Designing a minibinder against a Tenacibaculum methylase

A tyrosine in a target loop, with a phenylalanine beside it, marks one end of this binding site, which continues along a largely hydrophobic helical surface. The target is a Tenacibaculum methylase involved in ubiquinone/menaquinone biosynthesis, possibly just one domain of it.

Target sequence: MDMNVENSIKQNQLIQNYYQFQSIIYDVTRWSFLFGRKLIIDKIAEVCTPKTILEIGCGTGYNLKNLSKKFPESKIIGMDVSRDMLSIAEKKANKYSNIELIESPYGDSTILNNIQPDVILFSYMLTMVNPEFSFMISQAYKDLKPGGYVAVVDFYNSKHEWFRNHMGNHHVRMEGHLTPVLESKFETVQNEIHRAYFNTWQYFTFLGKK

Starting binder, 77 residues: MSIILKMMMELWLKYLKDQAKFYSKFDAPEGQEWKKAMLDLFKEYEPKVKKAQSIKEVFDLFYEYAKKYFGLIDKYN

This is the structural model for those sequences.
Amino acid sequence: MDMNVENSIKQNQLIQNYYQFQSIIYDVTRWSFLFGRKLIIDKIAEVCTPKTILEIGCGTGYNLKNLSKKFPESKIIGMDVSRDMLSIAEKKANKYSNIELIESPYGDSTILNNIQPDVILFSYMLTMVNPEFSFMISQAYKDLKPGGYVAVVDFYNSKHEWFRNHMGNHHVRMEGHLTPVLESKFETVQNEIHRAYFNTWQYFTFLGKK
Amino acid sequence: MSIILKMMMELWLKYLKDQAKFYSKFDAPEGQEWKKAMLDLFKEYEPKVKKAQSIKEVFDLFYEYAKKYFGLIDKYN
């Protein structure tokens, strides 16, 4: 092997270690706020045995792994706009035969290739898509199989202005605005508000039936 | 190597500083024991990060830290 090629490979591997470490710090920081992600999956299992589950905004694939484990017979589809996020998700998903990834914005049913999901999951993304959250909720209603479920876990609200401002600087809207929209589109099966960090903020879990 | 190691150590030290700043804002009376435990954790790891001598050690220390960090979250929440 050429010594210059070997040195280039070693330098690239060192730089990859830095980006891997940066990614892990990002995940740990984010994961400390993302309560209820296993809970919403358990709630889905209480109401149905889905054939196909679609997660909108799957990010680095945290939920896709847990969905695959909980529903090993289901087809799990993860959708995200970010190629960088999906490249990380793919590394997790390659260990599971029932996970498929789609790089696309959500809003056009043709991307689903006539697949009608039994469950559509929004996990910690609707508070970050303003004003498009209402359109995405309406699109989920259209895309769901009749009798299917929308499942949502996300930030709800906080009594503390400093915390709402902190989250707003990270593009998270914490106004309790999602649940009225969800209830207007779906038959409410469950809507629960949960406390986090000694009620510093609240998150919610929602199940709605088409 | 030493450049990348230094960059990773600086990233972790910045993370610890940012975490201490964030958790210092919690003022709920019933959460003060938890707040102290979190701040003490960040202080514990600052000197350990500064002594790290390899990329592997930086990752190993961070996984050890993360286990304690989420352990404290689970204990008090």

Every structure and outcome here is a computer prediction, not a laboratory measurement. Each design is made from, and compared with, the best so far, called the baseline. Mutated positions always belong to the binder.

1. What does F to M at position 26, in a loop, do? Result: computed binding holds steady. The ring lies against target W162, Y197 and T200, while methionine reaches only Y197. Binder F22 also comes to touch Y197, perhaps compensating. The baseline stays.

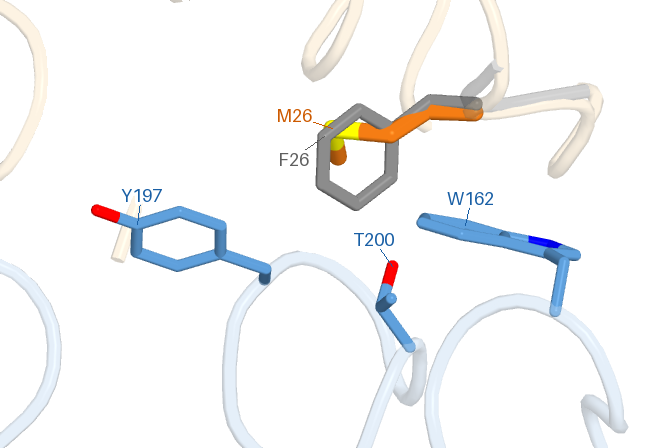
F to M at position 26 beside target W162, Y197 and T200, with the old side chain gray, the new one orange and target residues blue. These views use one predicted model apiece and draw its polar contacts as dashes; the text follows the consensus of the predictions, so the two can differ.

2. How do Y to Q at position 23, in helix 1, and N to Q at position 77, the C-terminus, fare together? Result: the design underperforms badly in silico. Both original residues touch and hydrogen-bond to target Y197, N77 through that residue's backbone. The variant cannot be placed reliably, so neither mutation can be singled out.

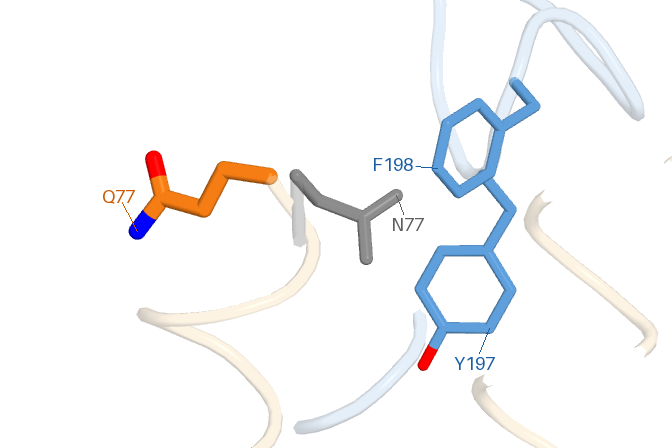
N to Q at position 77 near target Y197 and F198, with the variant overlaid on the earlier pose.

3. What about Y to R at position 23 alone? Result: computed binding goes down sharply, and again the binder's placement is uncertain. Arginine can donate hydrogen bonds, but a flexible, charged chain is probably a poor substitute for a ring against target Y197.

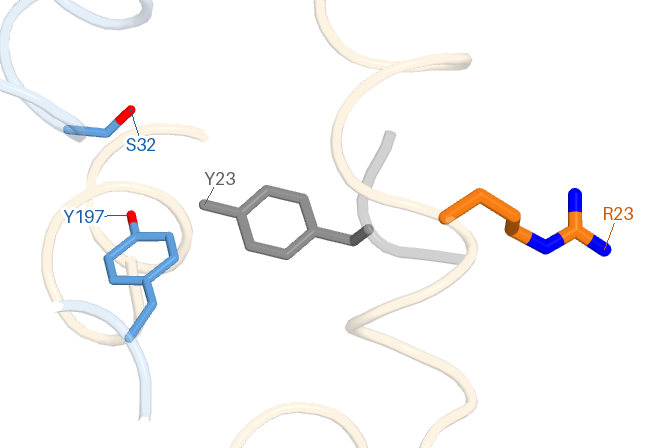
Y to R at position 23 near target S32 and Y197, with the variant overlaid on the earlier pose.

4. What follows from G to Y at position 31, in a loop, with Y to I at position 69, in helix 3? Result: the pair underperforms in silico. Glycine only grazes target F198, whereas Y31 rests on it and hydrogen-bonds to target H160 and T200. However, I69 gives up the tyrosine's contact with target V28 and S32. That loss, or reduced loop freedom without glycine, may outweigh the gains.

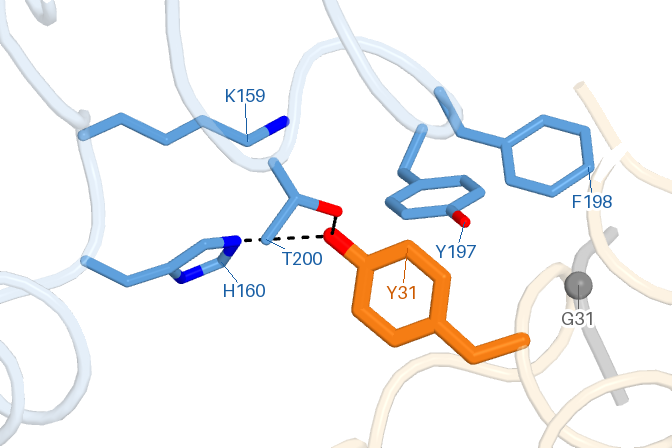
G to Y at position 31 near target K159, H160, Y197, F198 and T200.

5. What does A to E at position 28, in a loop, do? Result: computed binding goes up. Alanine has no lasting contact, but glutamate forms a salt bridge with target K159, hydrogen-bonds to H160 and leans on F198. Its length and charge appear to suit this polar patch. The design becomes the baseline.

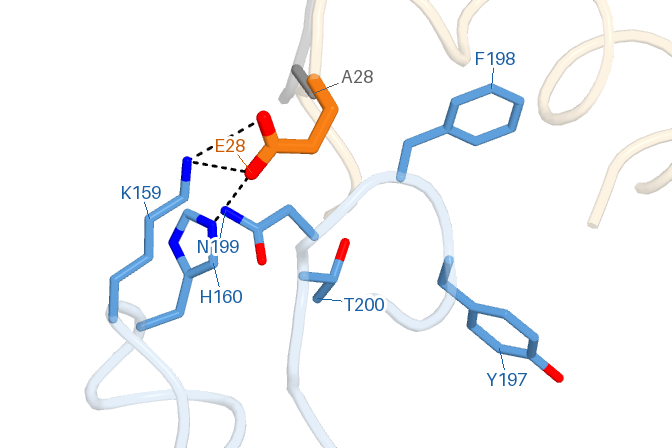
A to E at position 28 near target K159, H160 and Y197 through T200.

6. How does helix 3 respond to F to A at position 70 with Y to I at position 76? Result: the design ties in silico. A70 keeps target W31 but loses V28 and S32, while I76 adds target Y197 to the existing F198 contact. Binder N77 leaves Y197, and binder F26 and I73 reach target W201 and W31, respectively. Gains and losses may cancel, and the baseline stays.

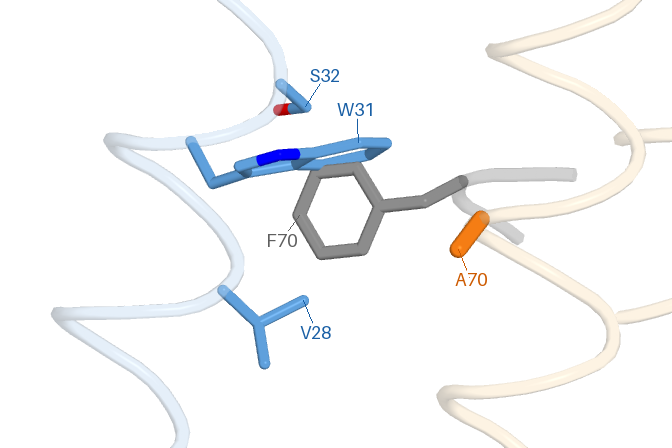
F to A at position 70 near target V28, W31 and S32.

7. What happens with F to M at position 22, in helix 1, and E to F at position 28? Result: computed binding goes down steeply. F22 sits among target F33, W162, F163 and H166, and methionine retains only F33 and H166. F28 still touches target F198 but loses the bonds to K159 and H160. Either loss could matter.

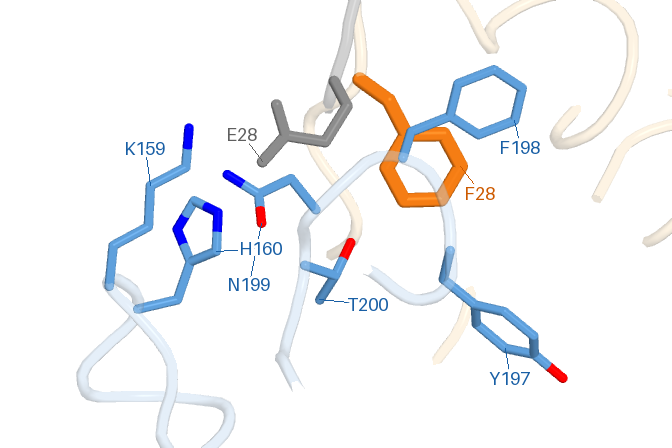
E to F at position 28 near target K159, H160 and Y197 through T200.

8. What is the effect of F to Y at position 62, in helix 3? Result: computed binding is essentially unchanged. Either ring covers target F21, I24, I25 and V28, so the hydroxyl seems tolerated. Binder Y23 loses its hydrogen bond to target Y197 without evident cost. F62 stays.

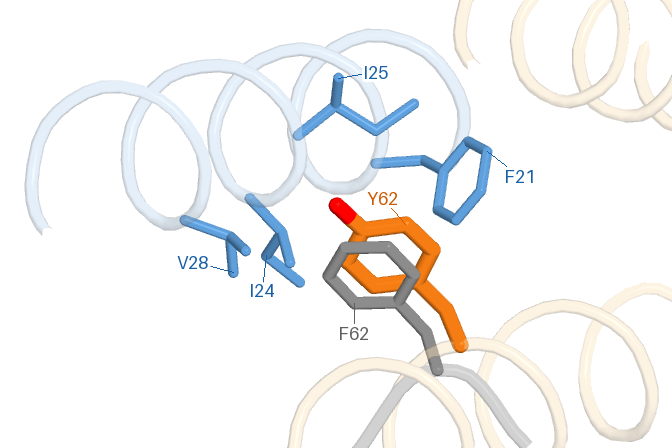
F to Y at position 62 against target F21, I24, I25 and V28.

9. How does E to Q at position 28 compare? Result: it underperforms the baseline in silico. Glutamine hydrogen-bonds to target H160 and T200 but loses the K159 salt bridge and the F198 contact. The side chains are similar in size, which suggests that glutamate's charge matters.

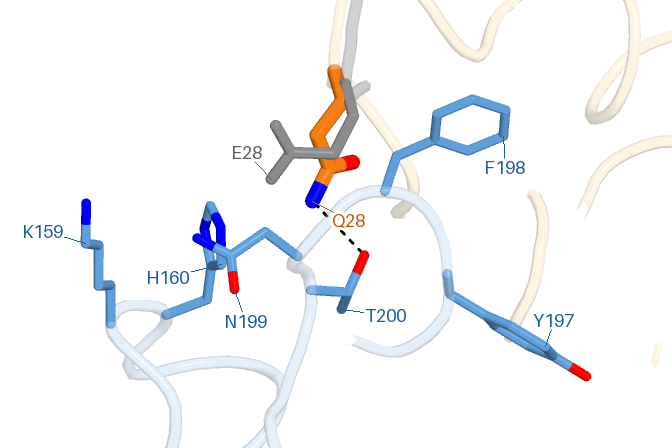
E to Q at position 28 near target K159, H160 and Y197 through T200.

10. What comes of Y to N at position 63 with F to W at position 70, both in helix 3? Result: computed binding goes down. N63 loses the tyrosine's contact with target I24, and W70 keeps target W31 and S32 but not V28. Binder I73 also leaves target F35. Helix 1 gains contacts with target I25, Y26 and T29, apparently too little to offset the thinner hydrophobic cover.

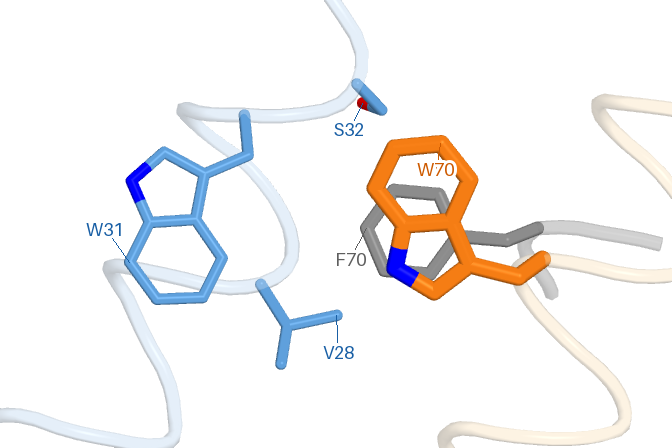
F to W at position 70 near target V28, W31 and S32.

11. What does V to H at position 58, in helix 3, do? Result: computed binding stays about level. Histidine meets target F21 as valine does, suggesting some room for polarity. Binder M8 loses touch with target N17, and binder Y23 its hydrogen bond to target Y197. V58 is retained.

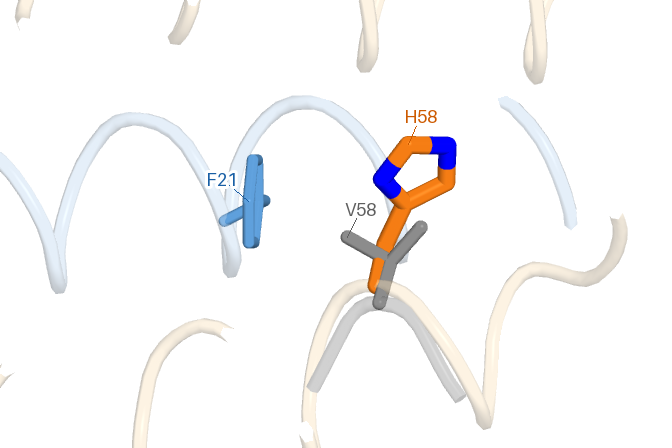
V to H at position 58 beside target F21.

12. How does K to I at position 25, in helix 1, fare? Result: the design underperforms in silico. Both side chains touch target W162, but binder F26 now trades W162 for target F198, and binder E30 leaves F198. The branched isoleucine may unsettle the adjoining loop.

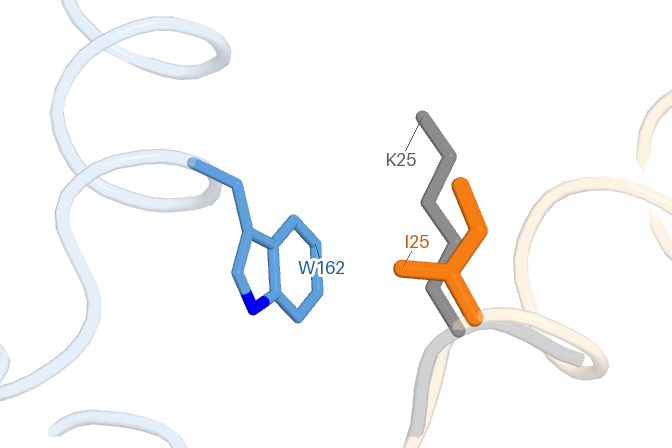
K to I at position 25 beside target W162.

13. What about F to L at position 70 with Y to L at position 76? Result: computed binding hardly moves. L70 preserves the contacts with target V28, W31 and S32, and L76 extends from target F198 to F35 and Y197. Binder A66 and I73 gain contacts, while E30 and N77 lose theirs. Aliphatic side chains seem adequate here, but the baseline stands.

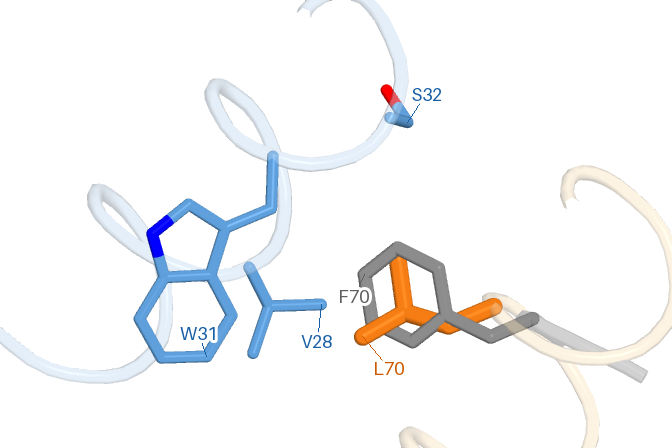
F to L at position 70 near target V28, W31 and S32.

14. What follows from W to F at position 12, in helix 1, with Y to F at position 69? Result: the pair outperforms the baseline in silico. F12 still meets target F21, and F69 still lies against target V28 and S32, without the hydrogen bond to S32. The contacts do not explain the gain or show which mutation supplies it. Both enter the new baseline.

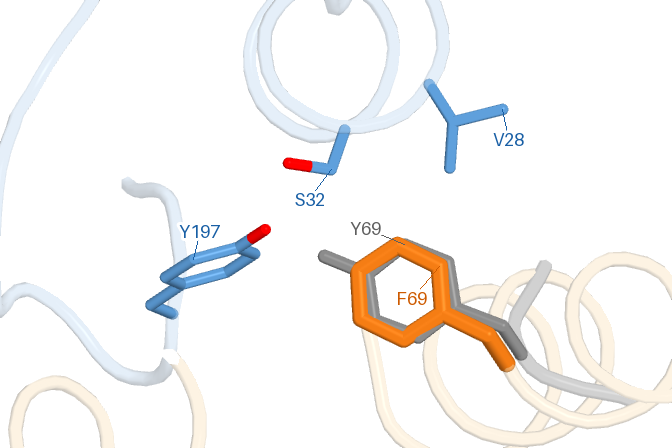
Y to F at position 69 near target V28, S32 and Y197.

15. How do E to S at position 30, in a loop, and N to L at position 77 perform? Result: computed binding goes down a long way. Serine only brushes target F198, where glutamate rests against it. L77 touches target Y197 and F198 but loses F35 and the bond to Y197's backbone. Binder I73 and Y76 also lose target F35 and F198, respectively. Wider loosening may be responsible, since designs 6 and 13 lose that backbone bond without a net penalty.

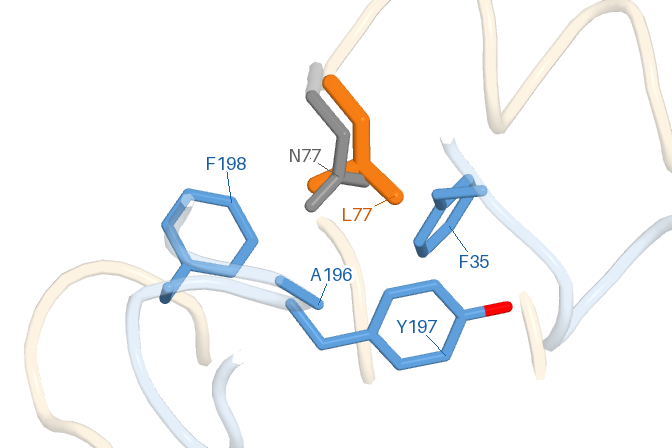
N to L at position 77 near target F35, A196, Y197 and F198.

16. What does K to M at position 25 do? Result: it roughly matches the baseline in silico. Methionine keeps the contact with target W162, although binder Y23 no longer rests against target Y197. Alongside design 12, this suggests that an unbranched chain matters more here than charge. K25 stays.

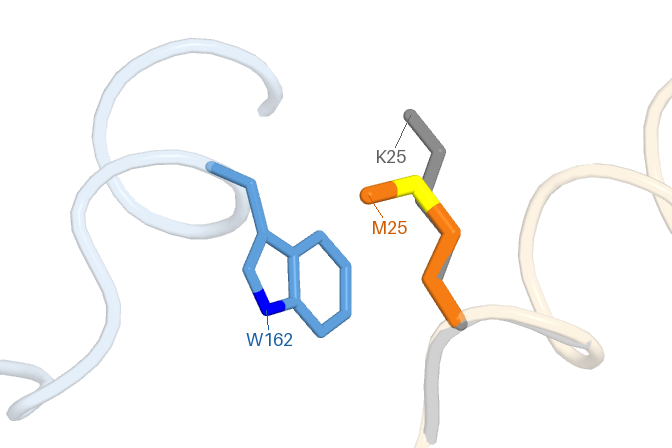
K to M at position 25 beside target W162.

17. What is the effect of F to D at position 62? Result: the design underperforms by a wide margin in silico. Aspartate keeps target F21 but loses I24, I25 and V28. The binder shifts, with its M7 and M8 losing contacts as its Y15 and F69 reach target T29. A short, charged side chain probably cannot cover this hydrophobic patch.

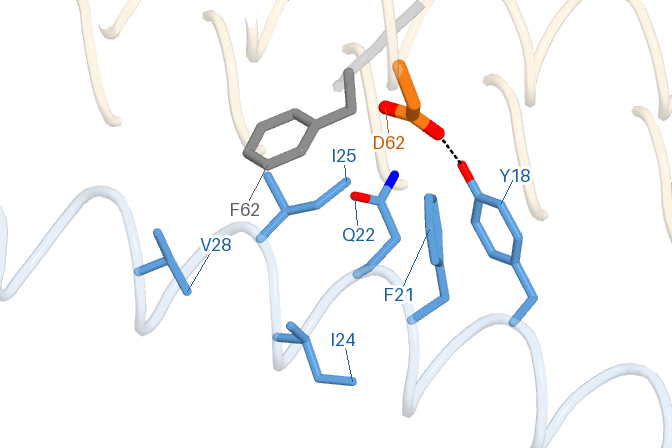
F to D at position 62 near target Y18, F21, Q22, I24, I25 and V28.

The best design overall is design 14, carrying W to F at position 12, A to E at position 28 and Y to F at position 69. It far outperforms the start in silico, and its interface is predicted with confidence.

Final sequence: MSIILKMMMELFLKYLKDQAKFYSKFDEPEGQEWKKAMLDLFKEYEPKVKKAQSIKEVFDLFYEYAKKFFGLIDKYN

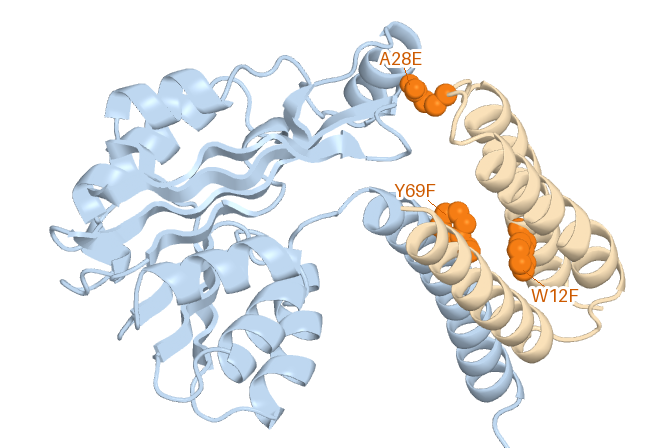
The final complex, with the target pale blue, the binder pale orange and side chains that differ from the start as orange spheres.

What does this target want from a binder? The predictions favor hydrophobic cover along its helix from L14 to S32, especially a ring at binder position 62 over target F21, I24, I25 and V28. They also favor phenylalanines at binder positions 12 and 69, tested only together. At the other end, they favor binder Y23 against target Y197, glutamate at position 28 facing target K159 and H160, and an unbranched chain at position 25 beside target W162. Binder F22, E30 and N77 seem worth keeping, though each is changed only in a pair. Positions 26, 58, 70 and 76 allow some variation.

The predictions argue against aspartate at binder position 62, arginine at 23, isoleucine at 25 and removing the charge at 28. Extra hydrogen bonds alone do not ensure better computed binding.